# Mutating a minibinder against Mbur_0541

The target is the UPF0305 protein Mbur_0541 from Methanococcoides, or possibly one domain of it.

Target sequence: MNKSKKVPMDTKELLASLEKDARRISNNDIMKARSFMLNYVKFLPEKYKKAYSTELFSYYYETFMEIKGLRSNPVIEEIDIETYNELVKNYSQQFNEDPLESYFQRFMSVVTPYLIFITKKPLHPVGMILPGGMTIMEPNGEYYCPIKNKQTEVDIALCKYCICKDNEEVVKTDRYMCGKSFRY

Starting binder: RRRRLRRLKRRLRRILRAAKFSGRFSAAARFFFEFLFYFLSHGHFSDIDEDDERDVENMIDFFERLLRRRR

Predicted structure:
Amino acid sequence: MNKSKKVPMDTKELLASLEKDARRISNNDIMKARSFMLNYVKFLPEKYKKAYSTELFSYYYETFMEIKGLRSNPVIEEIDIETYNELVKNYSQQFNEDPLESYFQRFMSVVTPYLIFITKKPLHPVGMILPGGMTIMEPNGEYYCPIKNKQTEVDIALCKYCICKDNEEVVKTDRYMCGKSFRY
Amino acid sequence: RRRRLRRLKRRLRRILRAAKFSGRFSAAARFFFEFLFYFLSHGHFSDIDEDDERDVENMIDFFERLLRRRR
Repeated sequence: MNKSKKVPMDTKELLASLEKDARRISNNDIMKARSFMLNYVKFLPEKYKKAYSTELFSYYYETFMEIKGLRSNPVIEEIDIETYNELVKNYSQQFNEDPLESYFQRFMSVVTPYLIFITKKPLHPVGMILPGGMTIMEPNGEYYCPIKNKQTEVDIALCKYCICKDNEEVVKTDRYMCGKSFRY
Repeated sequence: RRRRLRRLKRRLRRILRAAKFSGRFSAAARFFFEFLFYFLSHGHFSDIDEDDERDVENMIDFFERLLRRRR
């Protein structure tokens, strides 16, 4: 990471920064990032291996190509700078001696802020099987994730940055919007 | 079986504490720990059969060795 890099103030500045960073990541670098991810996927239960290898990586790869080759046109708005700085710090603290991890973290350092601040999409694709056998749902254009608040003992998880709401909010929202329009 | 899962949960918690304190795990690696801990913490036995339990234990073994090598 470039330590002297200006902190982006809005989505336009952030997107420009991410596009610049994406141009410096080669296809070979991306394949190394994929290799790192696959090294962890082999430890997952069998029924989740395809989701975390193929579906999840394809989602990140397609997101990256969106940044690099296709110009998104986001609404220009201010970024929560404190949250952005905290996220960037997490990526700059890579100290794993596995050389493949640095490729994965550099790749994700472009993809993740784009999802969080620019497109405001989940960190996992809708429809991908997640722990517990459920998926992210998208009722009425908002995202609800079954694992959002299940990480109480892993406070370094990226879930706190994800746009998804707790899946329990989906049940309450659906009941209020769809089935509980009458008053007591 | 429930006792075995509780032992695996305790081992996973020790790994997460050590990783957090040492700063040696990336956010991406910690994402996979979230996954494993969710399975162990919430008692989703229908999602973990005997072969899956072996895979989870192997992953815990791997990370325990990784942390010991990085002291």

All structures and changes in binding described here are computed, not measured.

## Design 1

Problem. In binder helix 1, K20 forms a salt bridge with target D155. Is the K20R variant predicted to be a weaker or stronger partner?

Solution. Apparently neither. Arginine keeps the bridge, suggesting that either positive side chain serves. The starting binder remains the current lead.

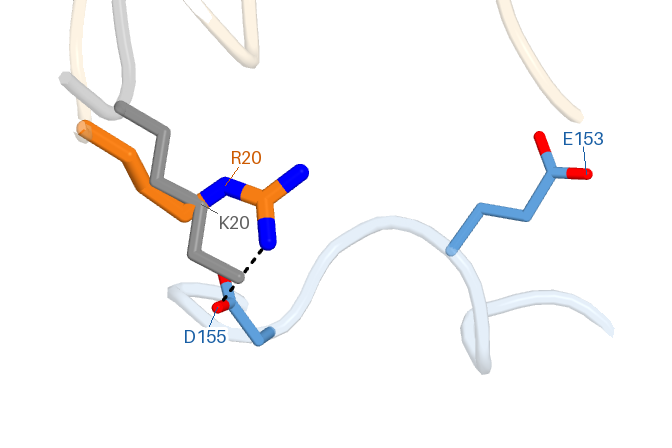
K20R near target E153 and D155, with the old side chain gray, the new one orange and target residues blue. Only one of the repeated predictions is pictured each time, with dashes for its possible hydrogen bonds; the text goes by what most predictions agree on, which may be fewer bonds.

## Design 2

Problem. Binder A28 touches target F36 and F104, F31 meets target Y52 and H124, H42 meets target K150, and D55 grazes target F43 through E46. Do A28E, F31M, H42S and D55A together raise predicted affinity?

Solution. No, it is about unchanged, and none is kept. E28 hydrogen-bonds to target Y40 but approaches the target's like-charged E101. M31 meets target M37 and Y52, S42 has no lasting contact, and A55 touches target P45. Gains and losses may cancel.

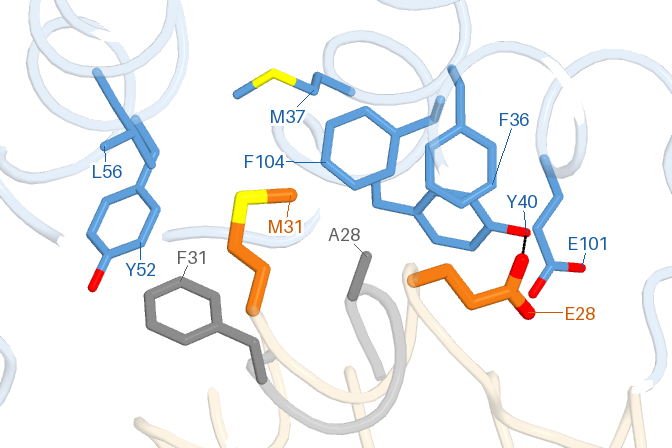
A28E and F31M among target residues including M37, Y40, Y52 and E101.

## Design 3

Problem. Binder loop residue F25 only brushes target E101. Is F25L predicted to improve on the current lead?

Solution. No, they are roughly equal, so F25 stays. Leucine reaches target I156, but this nonpolar contact seems to add little.

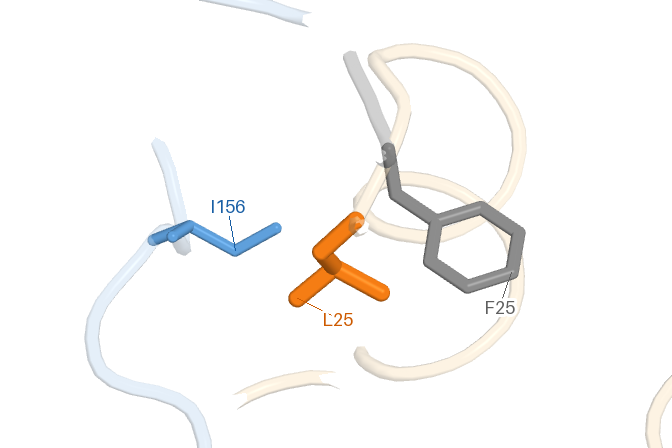
F25L beside target I156.

## Design 4

Problem. In binder helix 3, F62 rests against target F43. How does F62I affect computed affinity?

Solution. There is no discernible effect, and the mutation is dropped. Isoleucine still meets target F43, so an aromatic ring appears dispensable here.

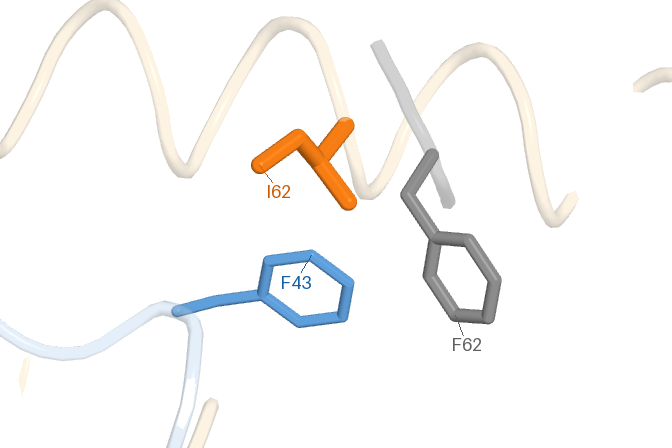
F62I beside target F43.

## Design 5

Problem. In binder helix 2, S26 hydrogen-bonds to target E101, A27 skims target Q94 and Q105, R30 touches target I156, and Y38 lies against target P131, I147 and K150. Is the combination S26Y, A27V, R30F and Y38V expected to outperform the current lead?

Solution. Yes, it does better in the prediction and becomes the lead. Y26 makes only glancing contact, V27 meets target Y91, F30 covers target V154 and I156, and V38 adds target Q151 to tyrosine's former partners. Extra nonpolar packing may help, but this design cannot apportion the credit.

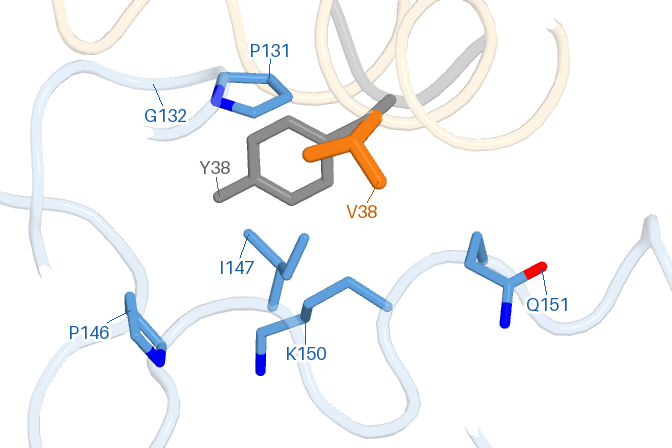
Y38V with target residues including P131, I147, K150 and Q151.

## Design 6

Problem. Binder F31 now nestles against target Y60, F104 and M108. Does F31P make a weaker or stronger partner in the model?

Solution. Weaker, it appears, so F31 stays. No reliable bound arrangement emerges. Proline removes the aromatic ring and lacks a backbone hydrogen-bond donor, so it probably disturbs both the packing and helix 2.

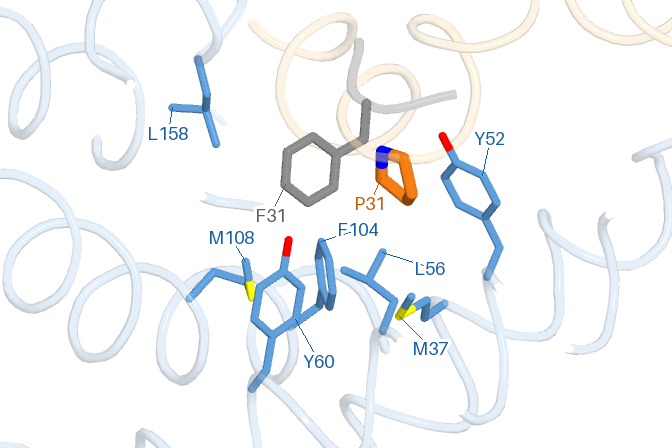
F31P amid target residues including Y60, F104 and M108.

## Design 7

Problem. Binder K20 pairs with target D155 and E34 touches target Q151, while the binder's G23 and F25 graze the region around target F95. Are K20I, G23Y, F25V and E34A jointly a predicted gain in affinity?

Solution. No, they reduce it sharply and are discarded. The binder cannot be placed with confidence, so contacts offer no explanation. A lost salt bridge or a bulky replacement for the loop glycine could contribute.

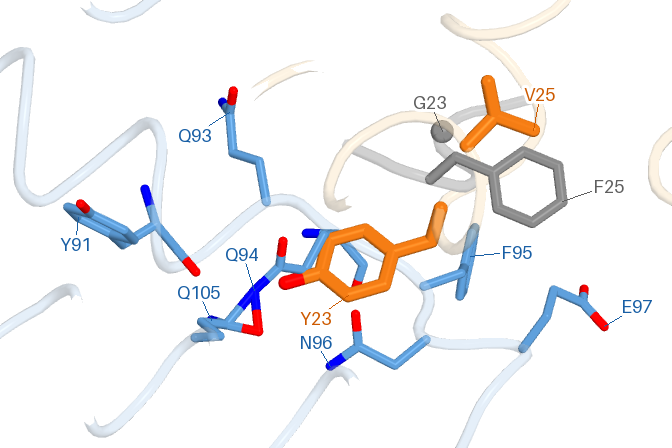
G23Y and F25V, laid onto the earlier design's pose, near target residues including Q94, F95 and E97.

## Design 8

Problem. In binder helix 3, M59 spans target Y40, F43 and L44. Is M59V a predicted improvement on the current lead?

Solution. No, it is a step backward, and M59 stays. Valine retains only target F43. Its short, branched side chain probably cannot stretch across this hydrophobic patch as methionine does.

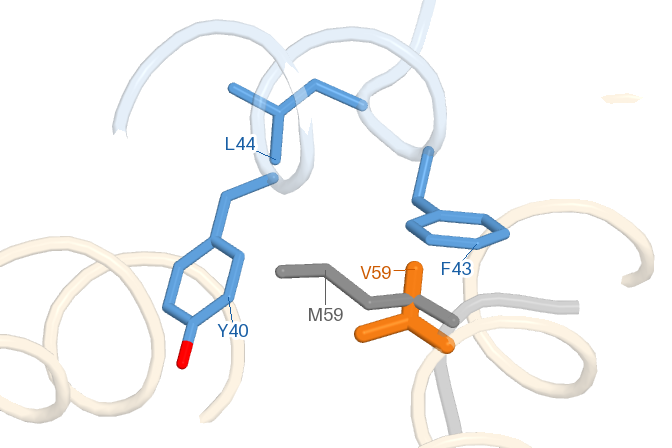
M59V facing target Y40, F43 and L44.

## Design 9

Problem. Binder F30 lies on target V154 and I156. What does F30R, which restores the starting residue, do to modelled affinity?

Solution. Affinity increases, giving a new lead. Arginine runs along target I156, A157 and L158 and hydrogen-bonds to the target's Q105 and N90 backbone. Its long stem and polar tip seem to suit this mixed surface. Design 5 may therefore have succeeded despite R30F.

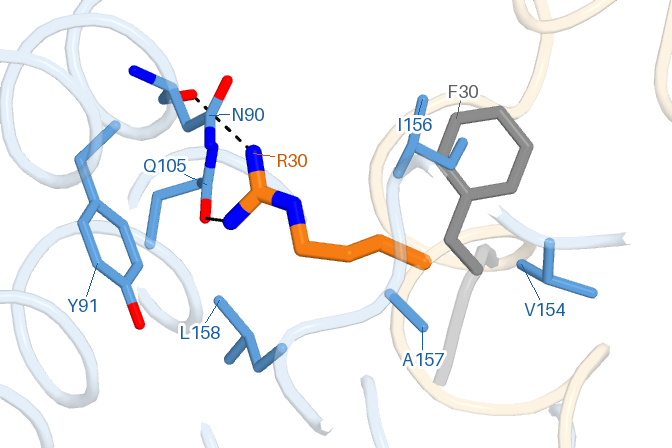
F30R with target residues including N90, Q105, I156 and L158.

## Design 10

Problem. Binder Y26 now contacts target F95 and I156. Does the reversion Y26S outperform the current lead in predicted binding?

Solution. No, it underperforms badly, so Y26 stays. Serine hydrogen-bonds to target E101 but gives up tyrosine's contacts, and neighboring binder V27 loses target F36 and E101. The hydrogen bond apparently cannot replace the ring's packing.

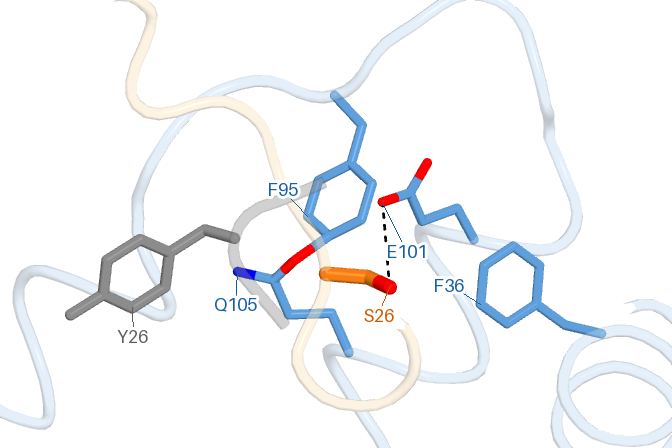
Y26S near target F36, F95, E101 and Q105, with the old binder laid onto the new pose.

## Design 11

Problem. H44, in binder helix 2, has no persistent contact with the target. Should we expect H44E to give a weaker or stronger partner?

Solution. Stronger, the prediction suggests, and it becomes the lead. Glutamate has no steady target partner either. Elsewhere, binder E34 gains target I147 and binder H42 shifts from target K150 to G132, while some other contacts disappear. These changes do not clearly explain the gain.

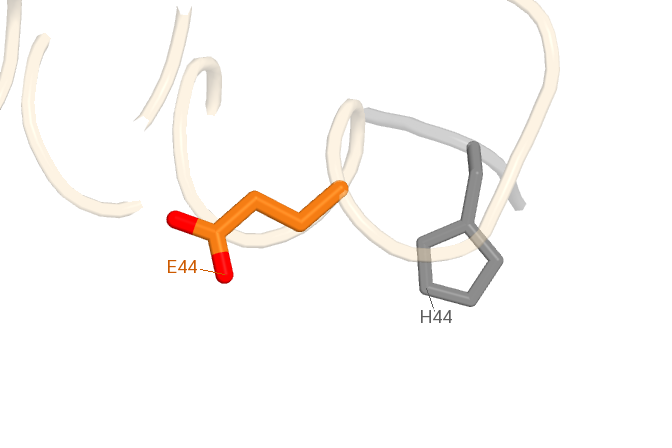
H44E, with the old binder laid onto the new pose and no target residue close enough to draw.

## Design 12

Problem. Binder A28 now sits against target Y40. Is A28E alone a gain-of-affinity mutation in the model?

Solution. No, predicted affinity falls steeply, and A28 stays. Glutamate touches target F36 and hydrogen-bonds to target Y40, but again approaches target E101, while binder Y26 and V27 lose target F95. Charge repulsion may unsettle their packing. Design 2 lacked those two side chains and carried other mutations, which may explain its tolerance of E28.

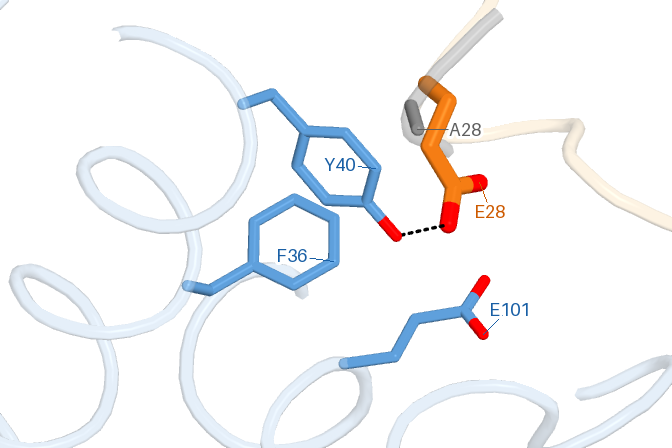
A28E beside target F36, Y40 and E101.

## Design 13

Problem. In binder helix 2, F32 presses against target M37, Y40 and V41. Is F32N predicted to better the current lead?

Solution. No, it is a large step backward and is rejected. Of those partners, asparagine keeps only Y40, hydrogen-bonding to its backbone. A small polar group probably covers this hydrophobic surface poorly.

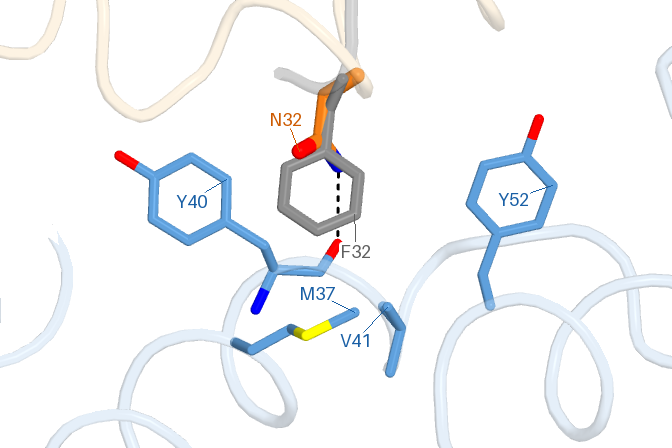
F32N facing target M37, Y40, V41 and Y52.

## Design 14

Problem. Binder H42 touches target G132, and D52 rests on target P45 while pairing with target K47. Binder F62 meets target Y40 and F43, and R71 grazes target E97. How do H42S, D52E, F62R and R71Q together affect computed affinity?

Solution. It decreases greatly, and none is kept. S42 only brushes target K150, E52 keeps the salt bridge but loses target P45, R62 loses target Y40, and Q71 has no lasting partner. Reduced packing is a plausible cause, though no mutation is isolated here.

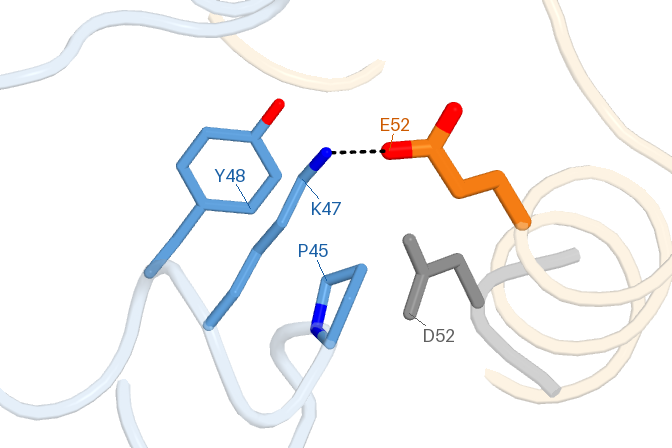
D52E near target P45, K47 and Y48.

## Design 15

Problem. D52E alone lengthens the binder's helix 3 side chain that contacts target P45 and K47. Is this variant expected to outperform the current lead at binding?

Solution. No, it falls far short, so D52 stays. Both the packing and the salt bridge survive, leaving the loss largely unexplained. The extra methylene may shift the binder, whose F33 and E34 lose target V154 and I147, respectively. This mutation could suffice to explain design 14.

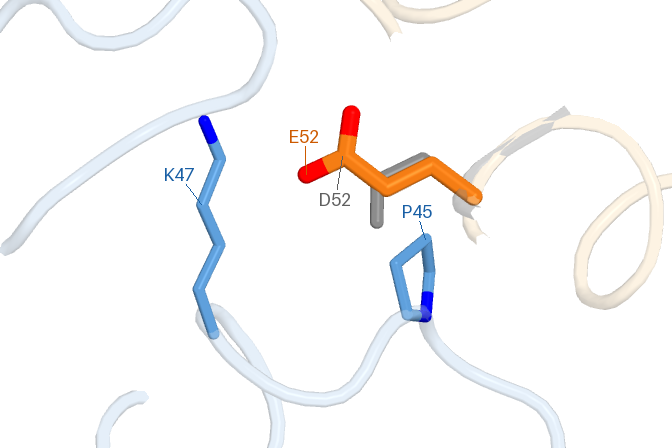
D52E beside target P45 and K47.

## Design 16

Problem. Binder F31 now sits among target M37, L56, Y60 and F104. Is the F31M variant a weaker or stronger predicted partner?

Solution. Much weaker, it appears, and F31 stays. Methionine keeps target M37 and F104 but misses the other two. Like proline, it probably fills this pocket less well than a ring. Its tolerance in design 2 may reflect the accompanying mutations or F31's different surroundings in the starting complex.

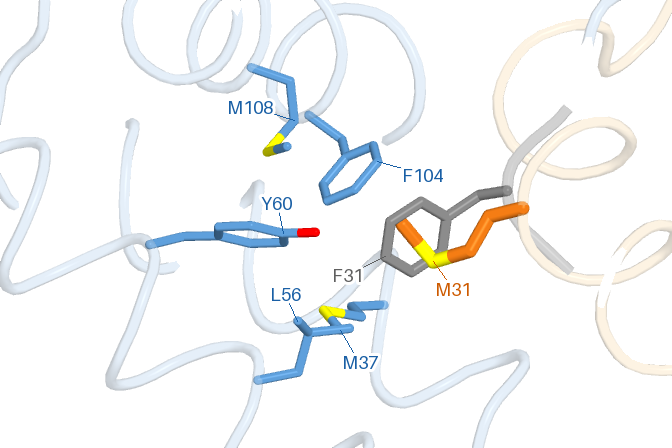
F31M amid target M37, L56, Y60, F104 and M108.

## What the predictions favor

The best overall is design 11, which carries S26Y, A27V, Y38V and H44E. It is predicted to bind far better than the start, with a confidently modelled interface.

Final binder: RRRRLRRLKRRLRRILRAAKFSGRFYVAARFFFEFLFVFLSHGEFSDIDEDDERDVENMIDFFERLLRRRR

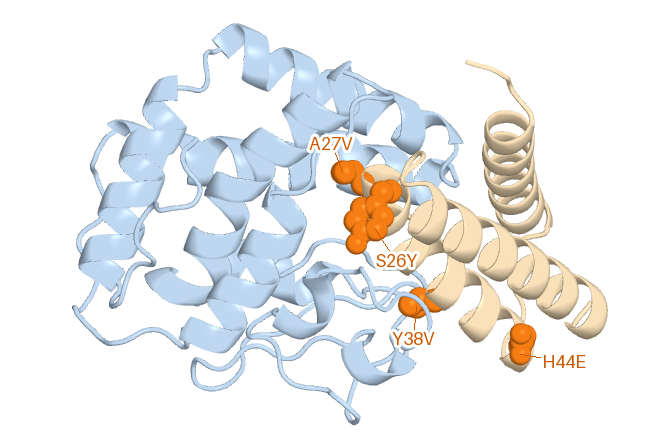
The final complex, with the target pale blue, the binder pale orange and side chains that differ from the start as orange spheres.

The predictions favor a largely hydrophobic face on binder helix 2, with aromatic rings at 26, 31 and 32, a small alanine at 28, and arginine at 30 for both packing and hydrogen bonding. Valines at 27 and 38 fit this face, though neither is tested alone. Glutamate at 44 helps for unclear reasons.

In binder helix 3, they favor a long nonpolar side chain at 59 and aspartate at 52, beside target P45 and K47. In the starting binder, position 62 accepts isoleucine, and either lysine or arginine at 20 pairs with target D155.

On this evidence, avoid proline at 31, smaller side chains at 26, 31, 32 or 59, a negative charge at 28 near target E101, and even the conservative change to glutamate at 52.